# Design review: a minibinder for a BrnT family toxin

The target is a BrnT family toxin from Pseudomonadota.

Target sequence: MLIDFDPAKDRVNQAKHGISLAAAESFEWDCAVIDPDTRFEYAEERFQGLGLIGNRVHMVVFTVRGDSIRIISLRKANKREEKRYADQT

Starting binder sequence: GVKKLKKELDKLFEKAIAKLFREGGGSAAAAGKAFVKTQIELQRAAIKKLAEQKKFSKKERKEAKRYIKKLLKKFFKVFMKLFEELRKKEAQ

In silico complex, binder last:
């Protein structure tokens, strides 16, 4: 599965969360908990994924584009999200 | 018991596979979108089926969760095979 991202979004993500969007290369998609991102009426469908990068649960916001997953944001999961991931896996 | 739940989960898995190929078989892009949407549905349906098992012991719940994880991993593998086949066709 191919990952891409907008370099401008990557700079914002690094500034906000201290994490490059490139780290999504290591995200464990096969065990991820995925939900629609319904916070807004986006022009294109967005999704939220809770899954592992290494030994830490992360939250990824993404969309599906062509033959790739476009990463919009990436951060460590908070305690509530970690519990949600543990309860569902 | 857990055997009956596993049979129900297998039926959900078979439906998910059918939906993936029906909606995602036309292109790599369609496969990706079908996978994400179908994965969400399969996860939710499987969790709901497990939640309905009010008399399961802690051991039975753990076994059921392990089986659900196994099915989700299998679904991802089926998706990746379809996706790669379509991607190769489109690159020709």

All structures and binding outcomes here are computed predictions, with no experimental measurements behind them.

## The target's strands and flanking loops

The first variant is A29→G + I47→T + K65→I + F76→S. In the starting design, which serves as the initial baseline, binder A29 rests on target G66 and binder I47 on target Q88. Binder K65 grazes the target's C-terminal end, and binder F76 covers target M1, W29 and D30. Compared with the baseline, these swaps are predicted to reduce affinity greatly. No reliable pose emerges. Losing the aromatic ring may be costly, but no swap is isolated.

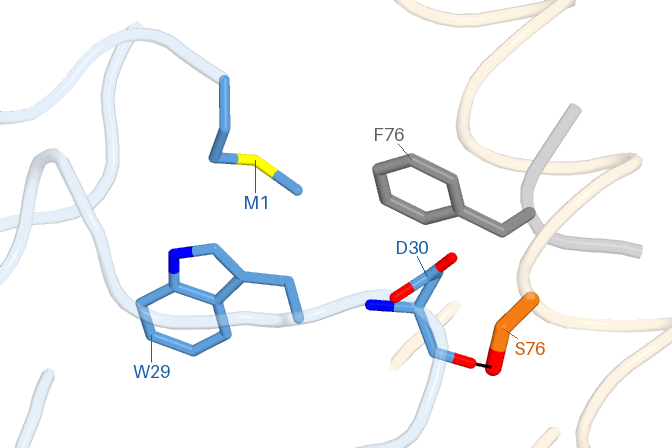
Binder F76→S beside target M1, W29 and D30, with the old side chain in gray, the new one in orange and target residues in blue. Here and below, any dashes link polar atoms that lie close in one sampled model; the text goes by what most predictions agree on, which may be fewer bonds.

I40→V shortens a binder helix 2 residue that sits against target I34, D35, P36 and F47. For this swap, the model expects binding to fall. The variant's placement is uncertain, but this largely nonpolar patch probably needs the reach of isoleucine's extra carbon.

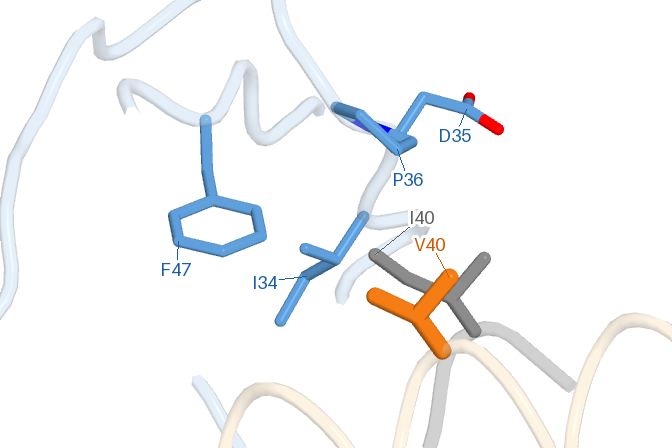
Binder I40→V with target I34, D35, P36 and F47.

A29→Y + I40→V + K65→I + R87→Y repeats that swap while changing the binder residues beside target G66, the C-terminal end and D67. By the model's reckoning, this variant is a much weaker binder than the baseline. It cannot be placed with confidence. Valine likely explains part of the loss, since it is unfavorable alone.

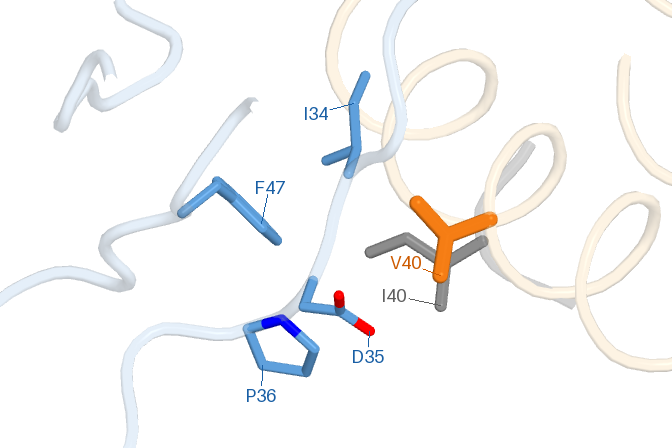
Binder I40→V, laid onto the baseline pose, with target I34, D35, P36 and F47.

V36→I + K65→I enlarges the binder valine nestled against target F47, F62 and V64, and again replaces the lysine near the target's C-terminus. The variant should bind less tightly than the baseline. With no dependable structure, crowding at the valine's site and loss of the lysine are both plausible causes.

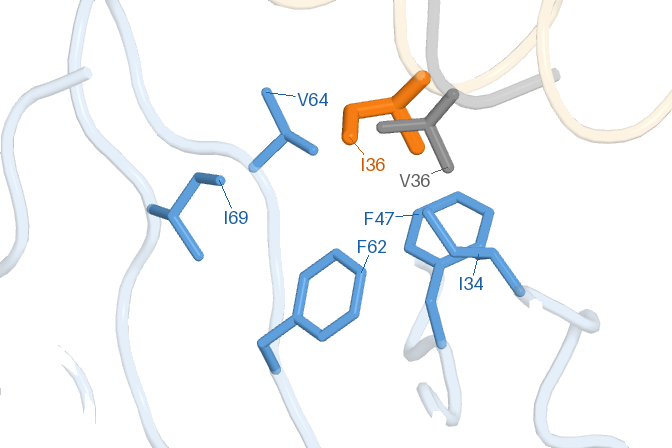
Binder V36→I among target I34, F47, F62, V64 and I69.

A29→M + K73→G alters binder residues that touch two target loops, at G66 and C31 respectively. Binding drops, per the model, and the new contacts are unresolved. Methionine may be too large for its site, or glycine may loosen binder helix 3.

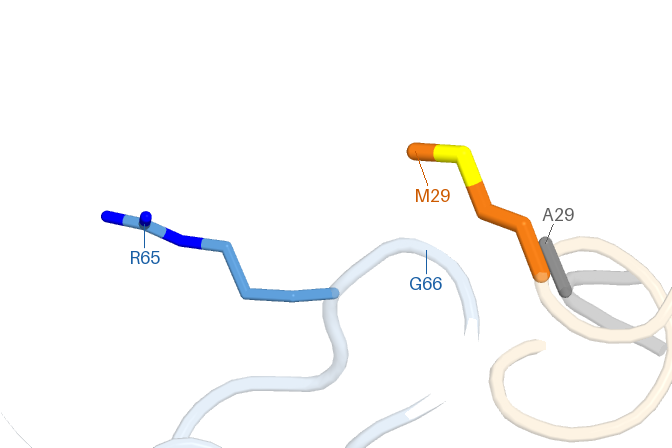
Binder A29→M next to target R65 and G66.

## The surface around target V64

G32→A adds a methyl group to binder helix 2, where glycine only brushes target V64. The resulting sequence is predicted to bind far more tightly, and it becomes the baseline. Alanine itself still only brushes that valine. Elsewhere, binder Q43 and R87 gain hydrogen bonds to the backbone of target A32 and M1 respectively, and binder F83 meets target L2. Binder K33 leaves target V64, while binder F76 and F79 leave target M1. Alanine may steady the helix and adjust how the whole binder sits.

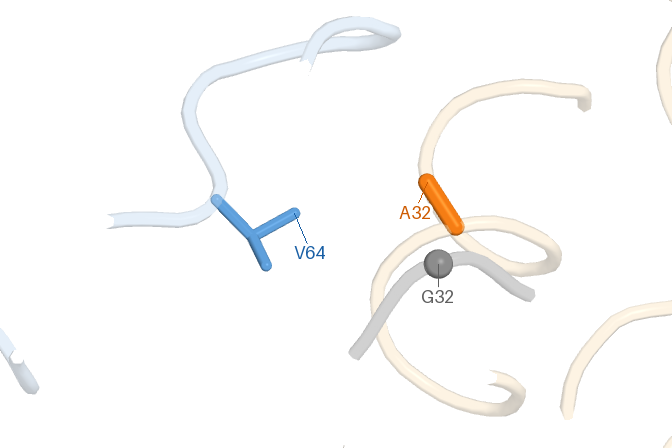
Binder G32→A opposite target V64.

A32→W + K73→H replaces that lightly touching alanine and a binder lysine now lying against target D30 and C31. Relative to the baseline, the pair is predicted to reduce affinity sharply. Tryptophan contacts target M1, V64, D67 and I69 and hydrogen-bonds to the D67 backbone, while histidine bonds to target D30. However, binder V36 loses target V64, and both recently gained backbone hydrogen bonds disappear. The large ring may make its own contacts by pushing its neighbors out of position.

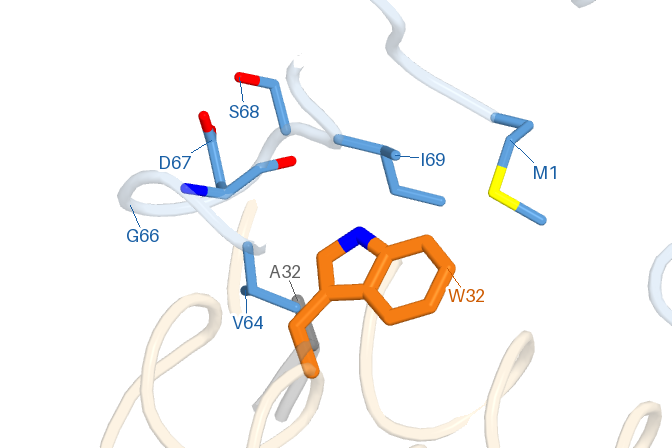
Binder A32→W with target M1, V64, D67 and I69.

## The target's C-terminal end and the strand around I34

K65→L removes a binder lysine that, in this baseline, hydrogen-bonds to the backbone of target D87. The model expects binding to fall steeply. Leucine only skims target D87 and Q88, and binder I47 loses its contact with target Q88. Leucine's side chain cannot donate a hydrogen bond, which suggests that the lysine anchors this end. The earlier K65→I variants may have suffered for a related reason.

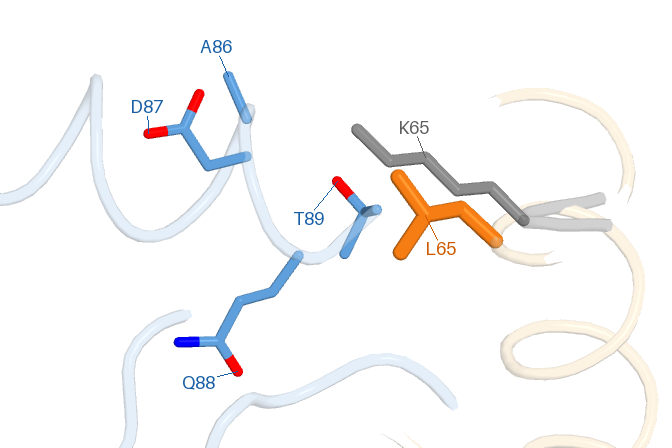
Binder K65→L near target A86, D87, Q88 and T89.

Q39→Y + K65→I replaces the same lysine along with a binder glutamine in faint contact with target W29, D30, A32 and I34. The model rates this variant a far weaker binder than the baseline and gives it no trustworthy pose. The missing lysine could be enough to explain this, so tyrosine's effect remains unknown.

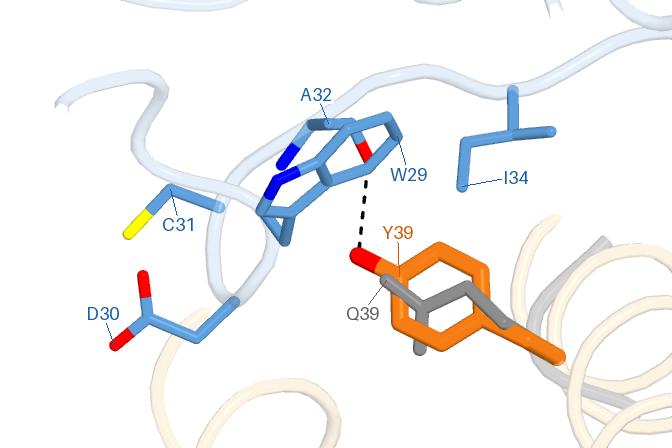
Binder Q39→Y with target W29, D30, C31, A32 and I34.

I47→R puts a long, charged side chain where the binder's isoleucine leans on target Q88. This variant should bind much more tightly, and it is carried forward as the baseline. Arginine keeps the packing and adds a hydrogen bond to target Q88, although binder Q43 loses its bond to the backbone of target I34. A side chain that can both pack and donate hydrogen bonds probably suits this polar site better.

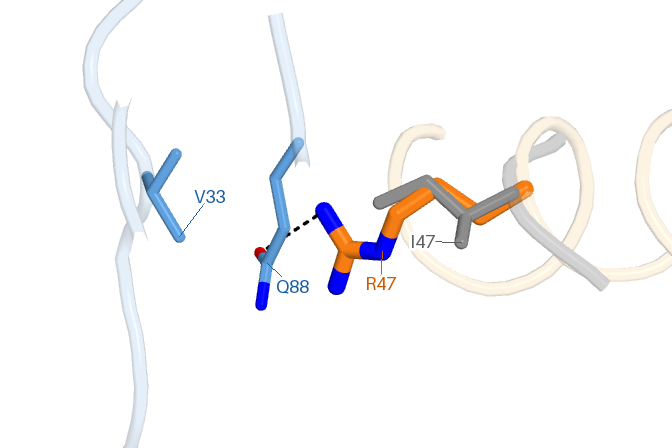
Binder I47→R beside target V33 and Q88.

## The hydrophobic patch around target F47

V36→R + Q39→H + Q43→V + F76→K changes the binder valine on target F47, F62 and V64, two glutamines now bonded to the backbone of target A32, and the phenylalanine on target W29 and D30. Modelled binding drops heavily, with no clear bound arrangement. Burying charge and removing backbone hydrogen bonds are both likely penalties.

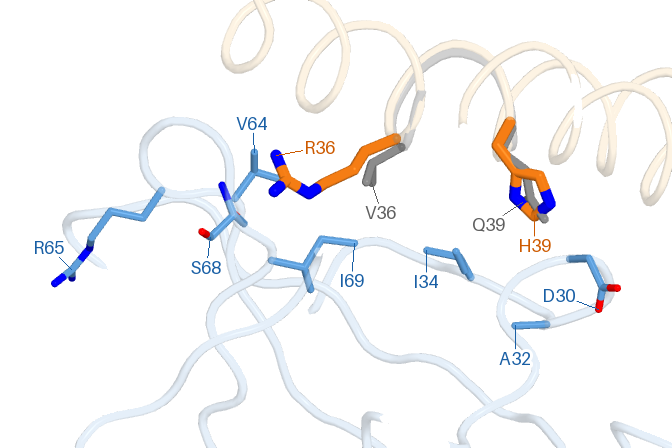
Binder V36→R + Q39→H, laid onto the baseline pose, with target D30, A32, I34, V64 and I69.

V36→K + R44→V + R47→K + K73→R also changes that valine. Beforehand, binder R44 forms a salt bridge with target D35, binder R47 bonds to target Q88, and binder K73 touches target D30 and C31. This sequence is predicted to bind far more loosely. Its contacts cannot be assigned, but a charge in the hydrophobic patch and a lost salt bridge could each contribute.

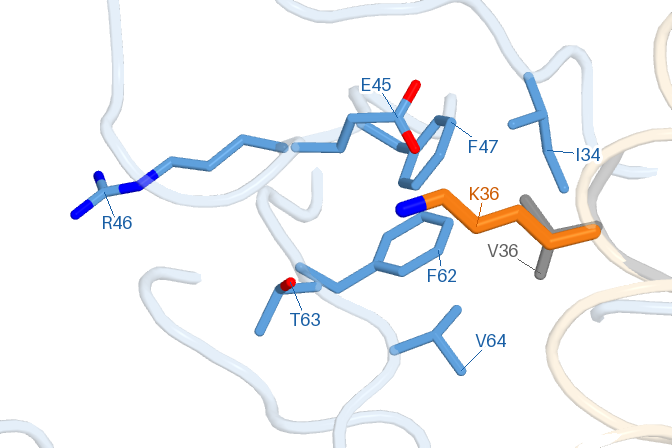
Binder V36→K, laid onto the baseline pose, with target I34, E45, F47, F62 and V64.

V36→L + I40→Y enlarges both the valine and the binder isoleucine resting on target I34, D35 and F47. Against the baseline, these swaps are predicted to reduce affinity greatly. The model settles on no firm pose. The patch may fit too closely to accept extra bulk, even without added charge.

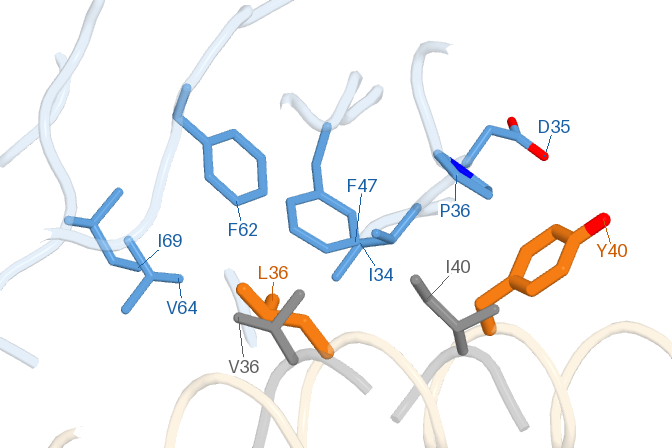
Binder V36→L + I40→Y with target I34, D35, P36, F47, F62 and V64.

## The loops around target C31 and D67

K69→R exchanges one positive side chain for another where binder helix 3 meets target C31. The model expects binding to hold about level, and the baseline keeps its lysine. Arginine makes the same contact, so its different charged tip seems to add little.

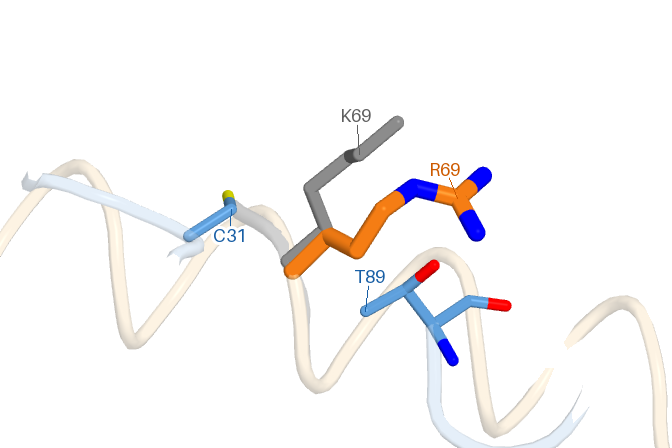
Binder K69→R near target C31 and T89.

A28→S + K69→M changes that lysine on target C31 and a binder alanine just within reach of target D67. By the model's reckoning, this variant is a stronger binder, and it becomes the baseline. Serine hydrogen-bonds to target D67, and methionine spans target C31 and T89. Binder A32 gains packing against target D67 and binder Q39 against target I34, while binder K73 releases target C31. The benefit could come from the hydroxyl, the flexible nonpolar methionine or both.

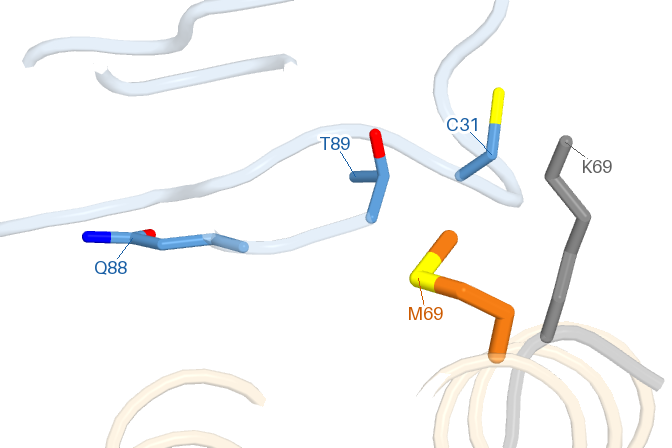
Binder K69→M with target C31, Q88 and T89.

S28→N + K73→Y replaces the binder serine bonded to target D67 and the lysine lying on target D30. The variant should bind much less tightly than the baseline, and its pose is in doubt. Asparagine may not reproduce serine's short hydrogen-bonding geometry, and tyrosine removes a positive charge beside an aspartate.

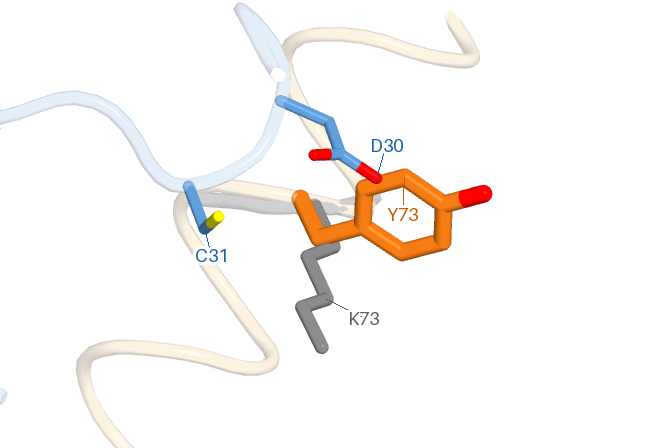
Binder K73→Y, laid onto the baseline pose, beside target D30 and C31.

Q39→I + K59→A + L72→N + F79→Y spans both interface helices. Binder Q39 bonds to the backbone of target A32 and touches target I34, while binder K59 has no consistent partner. Binder L72 grazes target D30, and binder F79 rests on target M1 in this baseline. Binding rises, per the model, and all four swaps are kept.

Isoleucine retains target I34 without the hydrogen bond, alanine makes no steady contact, and asparagine and tyrosine only skim target D30 and M1 respectively. Binder S28 now also packs against target D67, binder Q43 regains the backbone of target I34, and binder R47 forms a salt bridge with target D35. Binder F35 loses target M1. The gain may come from these indirect adjustments, and no single swap can be credited.

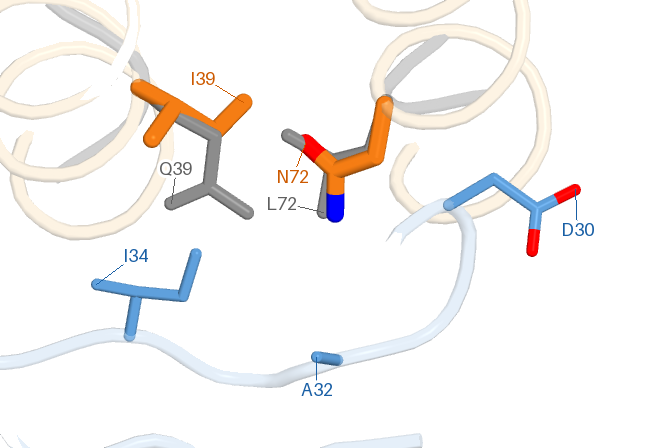
Binder Q39→I + L72→N with target D30, A32 and I34.

## The whole interface

That variant is the best overall and is predicted to bind far more tightly than the starting design. It carries A28→S + G32→A + Q39→I + I47→R + K59→A + K69→M + L72→N + F79→Y, and its interface is modelled with confidence.

Final binder sequence: GVKKLKKELDKLFEKAIAKLFREGGGSSAAAAKAFVKTIIELQRAARKKLAEQKKFSKAERKEAKRYIMKLNKKFFKVYMKLFEELRKKEAQ

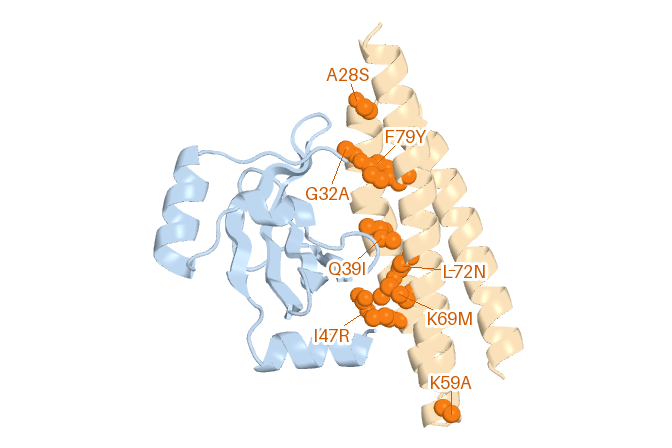
The final complex, with the target in pale blue, the binder in pale orange and side chains that differ from the start as orange spheres.

At the center, the predictions favor closely sized aliphatic residues: binder V36 on target F47, F62 and V64, and binder I40 on target I34, D35, P36 and F47. Alanine is preferred to glycine at binder position 32. Further nonpolar packing comes from binder I39 on target I34, binder M69 on target C31 and T89, and binder F76, M80 and F83 around target M1.

Around that center, the predictions favor hydrogen-bond donors and positive charge. Single swaps support binder R47, beside target Q88 and D35, and binder K65 at the backbone of target D87. Other pairings appear in the final model but are not tested alone. Binder S28 bonds to target D67 and binder Q43 to the backbone of target A32 and I34, while binder K37, R44 and R87 form salt bridges with target E45, D35 and D67 respectively.

The predictions argue most directly against shortening binder I40 or making binder K65 nonpolar. Combined swaps also suggest avoiding a bulky ring at binder position 32 or 40, extra size or charge at 36, and loss of the aromatic ring at 76.